# Refining a nanobody against a bacterial Roadblock/LC7 protein

The starting design was a 124-residue nanobody seated against a helix and the adjoining loop of a bacterial Roadblock/LC7 domain-containing protein. Nothing was tested at the bench, so all structures and binding effects here are computed predictions.

Target sequence: MSSADKMAVLSQIDGFMGAACFTPTGEVLALYGGEKIDLKSIGVLANNVLLNAQKASLEMGAGRGQMVHVEGERSEILVRCLNEGTDPLKSQPGKAHVHLVLVLAKDSSIGMAKLRIGSVIADLADSFRV

Starting nanobody: QVQLVESGGGLVQPGGSLRLSCAASGFTFSLYTMGWFRQDPGKEREFVAALISSSGSTAYADSVKGRFTISRDNAKNTLYLQMNNPKPEDTAVYYCARQNLLTKDFGPEDFDYWGQGTQVTVSS

Residues are numbered sequentially along each chain, not by an antibody scheme. In the binder's CDR1, L31 lay against target helix residues S41, V44 and L45, with a backbone hydrogen bond to S41. In CDR2, S53 hydrogen-bonded to target D38. In CDR3, L101 made a backbone-to-backbone hydrogen bond with target D38 and nestled against D38, S41 and I42. Binder L102 rested on target S75, and binder K104 ran along target K36 and I37.

Each round altered the template, meaning the best design so far, and was judged against it. Changes always refer to binder residues.

## Round 1

With S53F + L102W + K104Q, the nanobody was predicted to bind more weakly. The tryptophan reached beyond target S75 to M17, I42, R74 and V103, and the glutamine added a hydrogen bond to the backbone of target I37. However, F53 traded the serine's bond to target D38 for contact with K40 and S41, and binder L101 slipped off target S41. Those losses may have outweighed the gains, and the starting design remained the template.

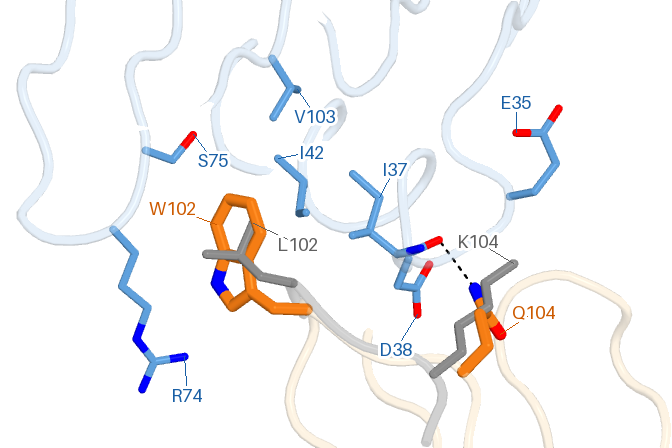
L102W and K104Q near target I37, D38, I42, S75 and V103, with old side chains gray, new ones orange and target residues blue. Each close-up shows one of several predicted models, with close polar atoms joined by dashes; the text goes by what most predictions agree on, which may be fewer bonds.

## Round 2

L31F + N100D + L102F + T103I was expected to give a far weaker binder. Two leucines, one on the target helix and one on target S75, became bulkier rings, while the other changes affected the fringe of the interface. The variant could not be placed reliably on the target, so no new contacts were available to explain the result.

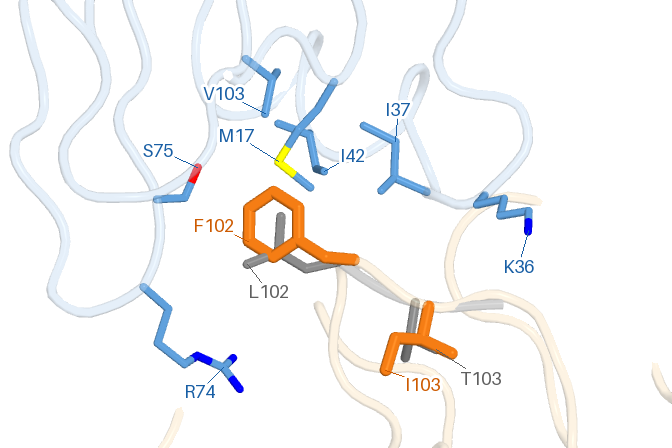
L102F and T103I with target M17, K36, I37, I42 and S75.

## Round 3

S53F alone produced a design predicted to bind far more weakly. Phenylalanine has no hydroxyl to continue the hydrogen bond with target D38, and no dependable binding arrangement emerged. Losing that bond, or accommodating the ring, probably destabilized the starting interface. Since round 1 included the same change and suffered less, its companions there appeared to have cushioned it.

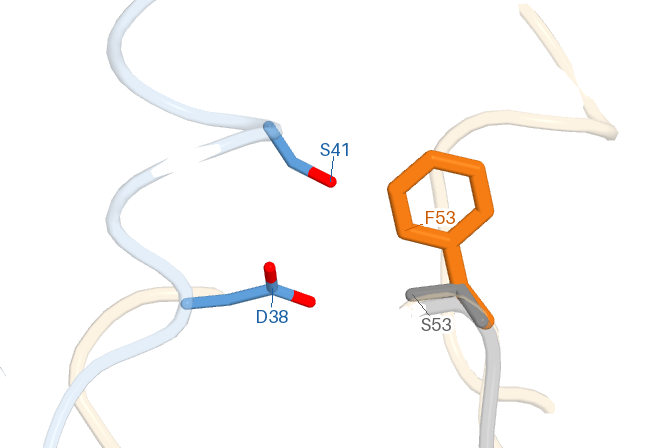
S53F beside target D38 and S41.

## Round 4

The variant F29S + L31T + N100D + F111M was expected to be a much weaker binder, and its position on the target was uncertain. Threonine offered less nonpolar surface than leucine for target V44 and L45. Neither phenylalanine had made lasting contact with the target, but such residues often brace a nanobody's loops from within. Either effect could have contributed.

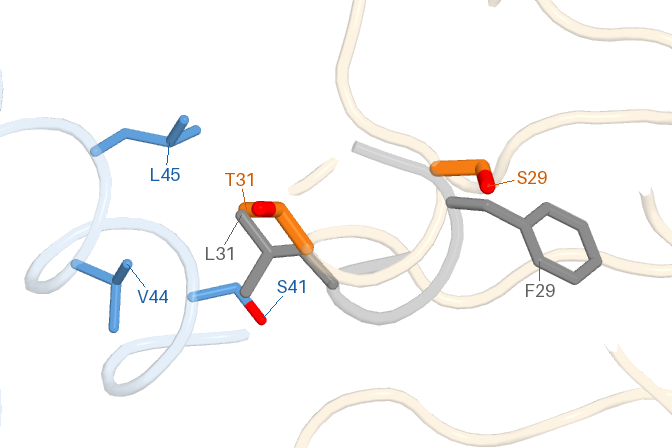
L31T and F29S with target S41, V44 and L45.

## Round 5

After Q99R, the design was predicted to bind more tightly, and it became the template. Neither the glutamine nor the arginine held a consistent contact with the target, so direct contacts did not explain the gain. A positive charge may have suited the target loop carrying acidic E35 and D38, or the arginine may have influenced the shape of CDR3.

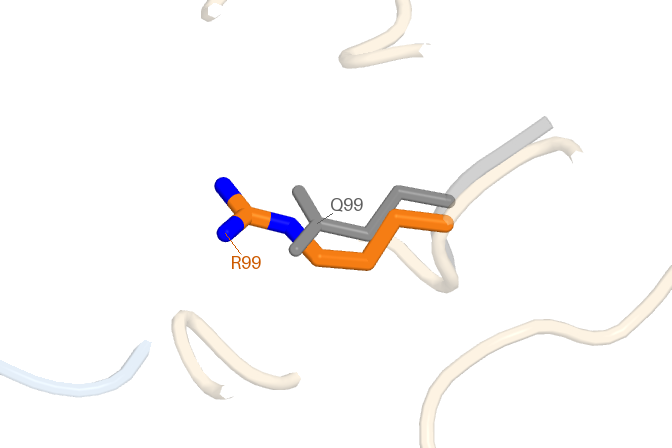
Q99R, with no target residue near enough to be drawn.

## Round 6

L31F + T33D + S53E + D112G left the nanobody predicted to bind far more weakly, with no trustworthy placement. In the template, binder T33 and S53 both grazed target D38. Putting carboxylates at both positions plausibly caused repulsion from that aspartate, although the other two changes could not be excluded as causes.

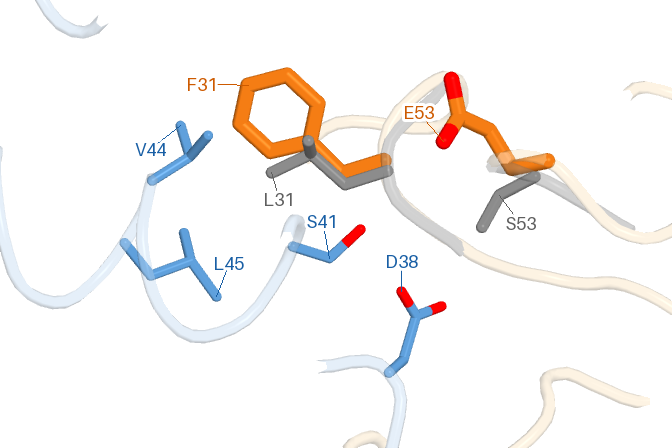
L31F and S53E laid onto the earlier design's pose, with target D38, S41, V44 and L45.

## Round 7

Combining L31F + S54L + N100D + T103I was expected to make a much weaker binder. Again the complex had no reliable structure. Of the replaced residues, only L31 had made substantial contact with the target. N100D had now appeared in three poorly placed variants, but always alongside a change at binder position 31, so its own effect remained unknown.

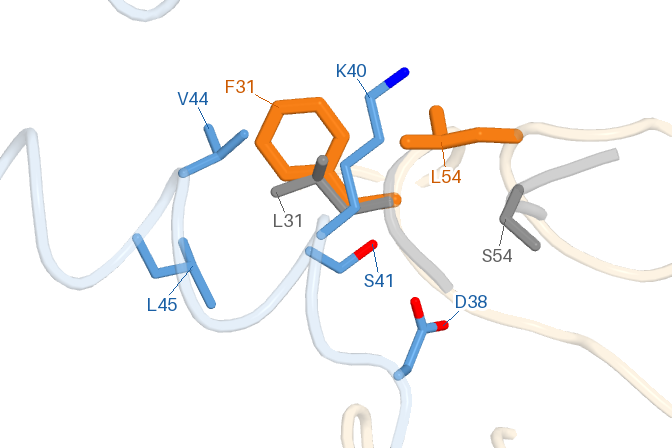
L31F and S54L superimposed on the earlier design's pose, with target D38, K40, S41, V44 and L45.

## Round 8

The design carrying L31F + S54F + N100L + T103P was predicted to bind much more weakly. F31 preserved the leucine's helix contacts, F54 met target D38, L39 and K40, and binder T33 and R99 gained hydrogen bonds to the target loop. Yet binder L101 lost its backbone bond to target D38, L102 shifted from target S75 to I42, and K104 left target E35. Proline restricts backbone geometry and may have pulled CDR3 out of register, a cost the new contacts apparently could not repay.

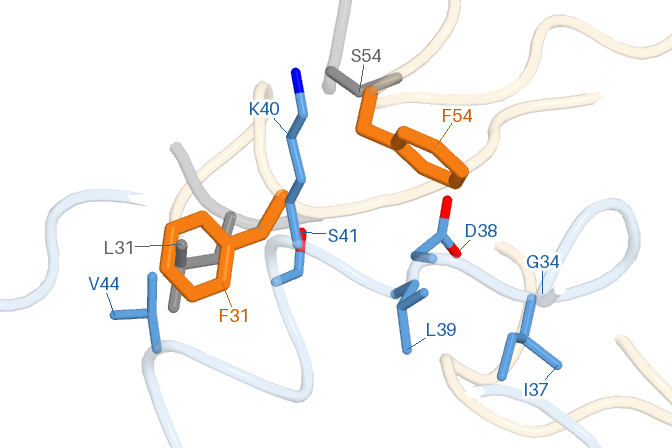
L31F and S54F among target D38, L39, K40, S41 and V44.

## Round 9

S53F + L102W + K104Q, now applied to the template containing R99, was predicted to bind about as tightly as that template and was not kept. F53 again met target K40 and S41, and W102 spread across target M17, I42, R74, S75 and V103. Q104 gave up contact with target E35 but hydrogen-bonded to D38 and the I37 backbone, while binder L31 lost its packing against target S41.

These changes had been harmful in round 1. One possible reason for the difference was that S53 now only brushed target D38, leaving no firm hydrogen bond to sacrifice.

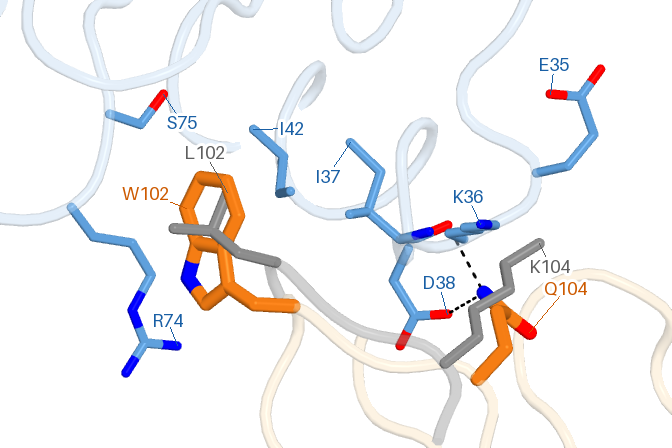
L102W and K104Q with target K36, I37, D38, I42 and S75.

## Round 10

K104Q by itself left predicted binding essentially unchanged, and the template stayed as it was. Glutamine remained against target K36 and I37 and formed hydrogen bonds with their backbone, but the lysine's contact with target E35 disappeared. The new bonds may simply have balanced the loss of a positive charge near an acidic residue.

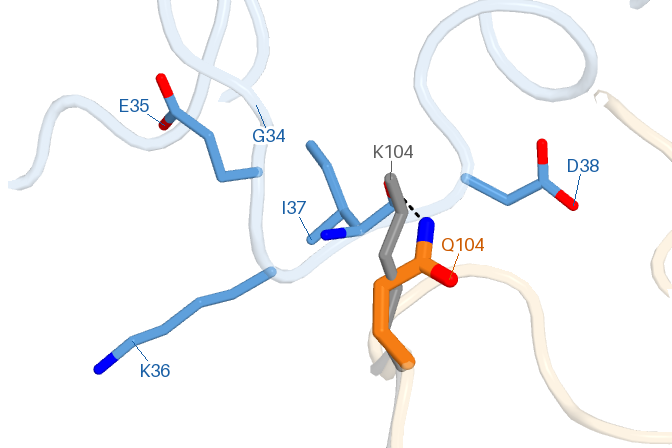
K104Q along the target stretch from G34 to D38.

## Round 11

With Y32I + S54K + T103G, the nanobody was expected to be a far weaker binder. Y32 had only skimmed target L45, T103 had lightly touched the target loop, and S54 had no regular partner. These slight contacts did not explain the drop, and the variant found no convincing seat. Glycine might have loosened CDR3, or lysine might have been repelled by target K40.

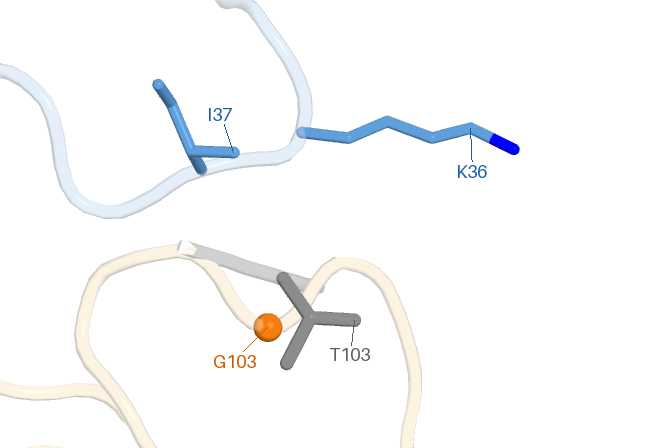
T103G next to target K36 and I37.

## Round 12

T103E + K104I + D112Y yielded a variant predicted to bind more weakly. Target R74 gained a salt bridge from E103 and a hydrogen bond from Y112, and binder T33 bonded to target D38. Meanwhile I104 kept target K36 and I37 but lost E35, and binder L102 moved from target S75 to I42. Polar pairs must compete with water, which may be why the new ones did not offset the disturbance to CDR3.

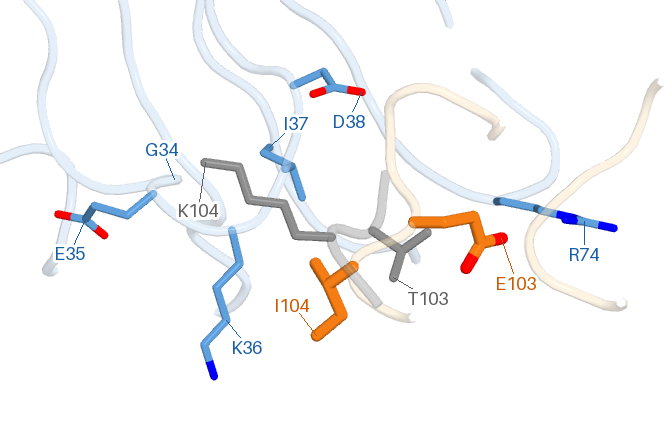
K104I and T103E with target E35, K36, I37, D38 and R74.

## Round 13

The combination S53F + L102W + F106L was expected to be a stronger binder and became the new template. Where leucine had reached only target S75, the broad tryptophan ring also covered R74 and the hydrophobic M17, I42 and V103. F53 settled against target K40 and S41, although binder L31 no longer packed against S41.

Burying more nonpolar surface was a likely benefit. Still, both aromatic residues had been present in the neutral round 9. This variant differed by retaining K104 and adding L106, which had no persistent target contact, so the credit could not be assigned to one change.

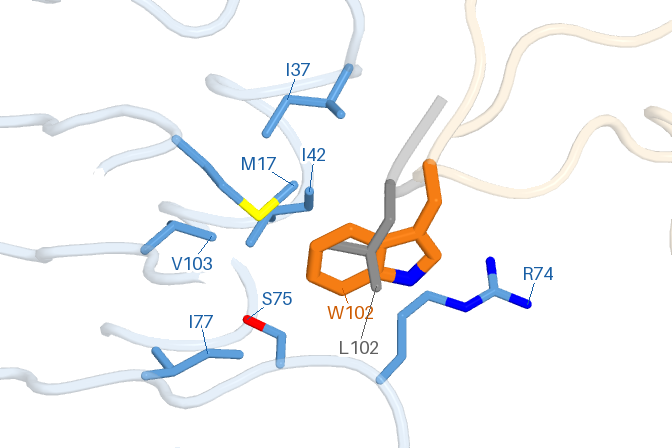
L102W amid target M17, I42, R74, S75, I77 and V103.

## Round 14

Adding S55D + N100S + K104Q + D105E gave a design predicted to bind more tightly, and all four changes were carried forward. Q104 kept the lysine's contacts with target K36 and I37 while adding hydrogen bonds to D38 and the I37 backbone. Its amide can both donate and accept such bonds, which suits a polar loop. Unlike in round 10, the lysine had no contact with target E35 to lose.

D55 and E105 made no sustained contact, and S100 only grazed target D38. Glutamine therefore offered the most visible explanation, though it was not tested alone on this template.

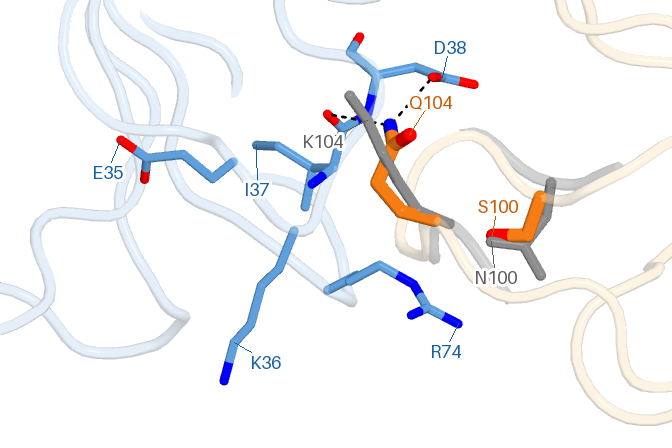
K104Q and N100S with target E35, K36, I37, D38 and R74.

## Round 15

The reversion W102L was expected to make a weaker binder. Leucine held on to target S75 but lost M17, I42 and V103, and binder F53 came away from target K40. This single change isolated the value of the tryptophan, which stayed in the template. Together with round 3, it also suggested that F53 sat better when W102 was present.

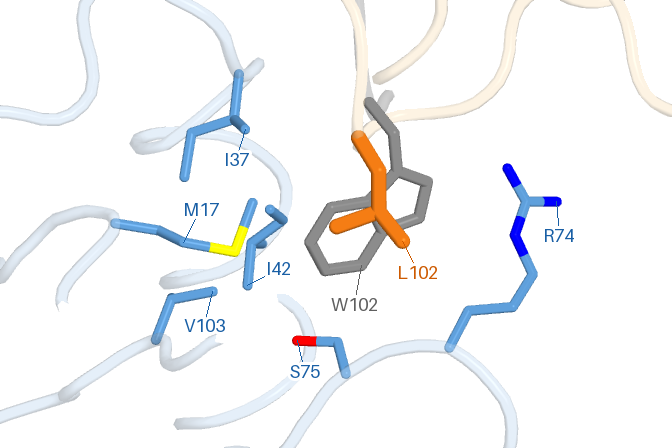
W102L facing target M17, I42, S75 and V103.

## Round 16

After L31G + F53L + Q104R, the nanobody was predicted to bind far more weakly. Glycine preserved the backbone bond to target S41 but had no side chain to cover S41, V44 and L45. L53 lost the contact with target K40. R104 maintained the interactions with target K36 and I37 but, despite its positive charge, not the bond to D38. All three CDRs gave something up, which probably accounted for the size of the decline.

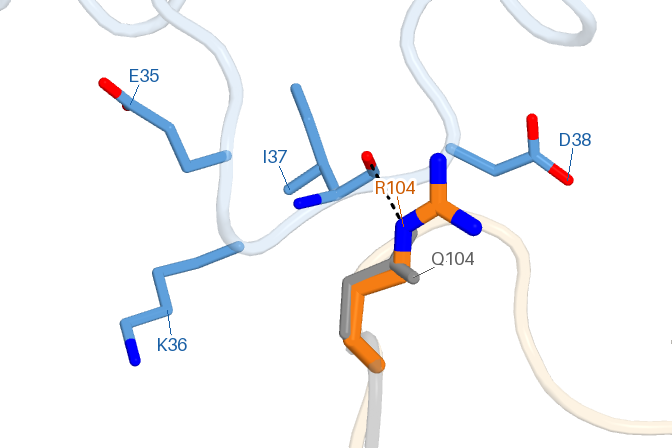
Q104R beside target E35, K36, I37 and D38.

## Round 17

The L31Y variant was expected to be a weaker binder. Tyrosine retained the backbone bond to target S41, lay against V44 and L45, and reached N48 with a new hydrogen bond. However, both it and binder L101 lost their packing against target S41, and Q104 lost its bond to target D38. The larger side chain may have nudged the whole nanobody out of its close fit.

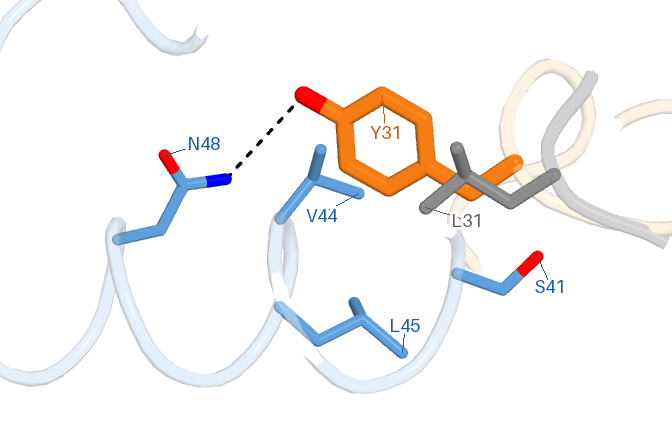
L31Y with target S41, V44, L45 and N48.

## Round 18

With T28F, the design was predicted to bind more weakly, and the change was dropped. The ring pressed against target L45, which threonine had scarcely reached, and no contact was seen to be lost. The contacts thus left the outcome unexplained, though a cost to the conformation of CDR1 was conceivable.

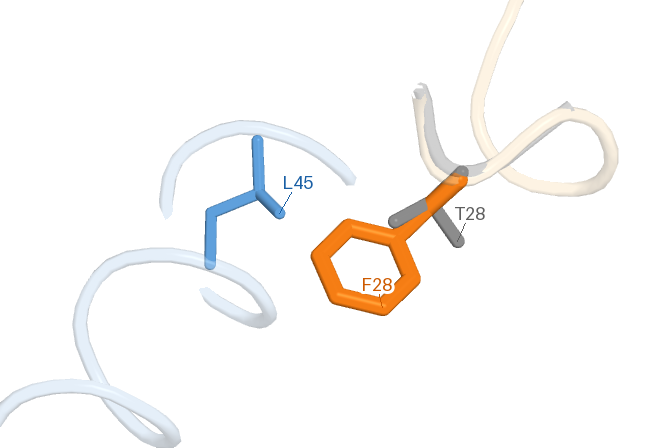
T28F next to target L45.

## The final design

The best design came from round 14 and carried S53F + S55D + Q99R + N100S + L102W + K104Q + D105E + F106L. It was predicted to bind far more tightly than the starting nanobody, and its interface was modelled with confidence. In this complex, binder R99 formed a salt bridge with target D38, a contact not seen when the arginine was introduced.

Final nanobody: QVQLVESGGGLVQPGGSLRLSCAASGFTFSLYTMGWFRQDPGKEREFVAALIFSDGSTAYADSVKGRFTISRDNAKNTLYLQMNNPKPEDTAVYYCARRSLWTQELGPEDFDYWGQGTQVTVSS

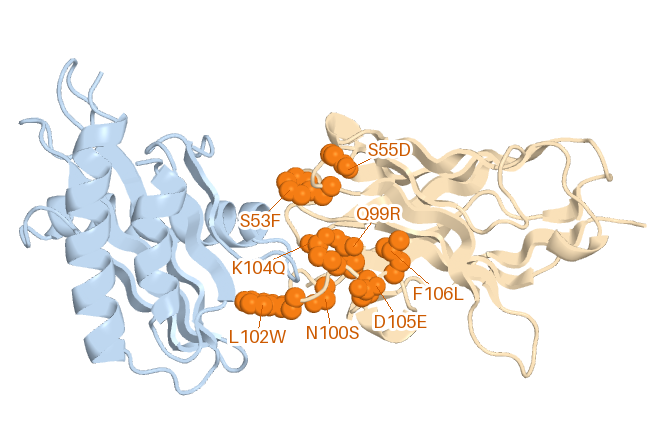
The whole final complex, with the target pale blue, the binder pale orange and side chains that differ from the start as orange spheres.

## What this target wants from a binder

The predictions favored polar partners for the target loop, centered on D38. Binder L101 supplied a backbone hydrogen bond and a snug nonpolar side chain, R99 supplied a positive charge, and Q104 offered an amide to target D38 and the I37 backbone. Arginine helped as a single change, whereas glutamine alone was neutral and entered only as part of a group.

Around that loop, they favored hydrophobic side chains of suitable size. Tryptophan at binder position 102 covered target M17, I42, S75 and V103, while leucine at position 31 fitted the target helix at S41, V44 and L45. Phenylalanine at position 53 lay against target K40, but appeared in improved designs only alongside W102.

The predictions disfavored every variant that replaced binder L31 or T103, although only L31Y was tested alone. They also went against a combination placing acidic residues beside target D38, and against a phenylalanine at binder position 28. New bonds to target N48 or R74 brought no net predicted gain when established contacts were lost along the way.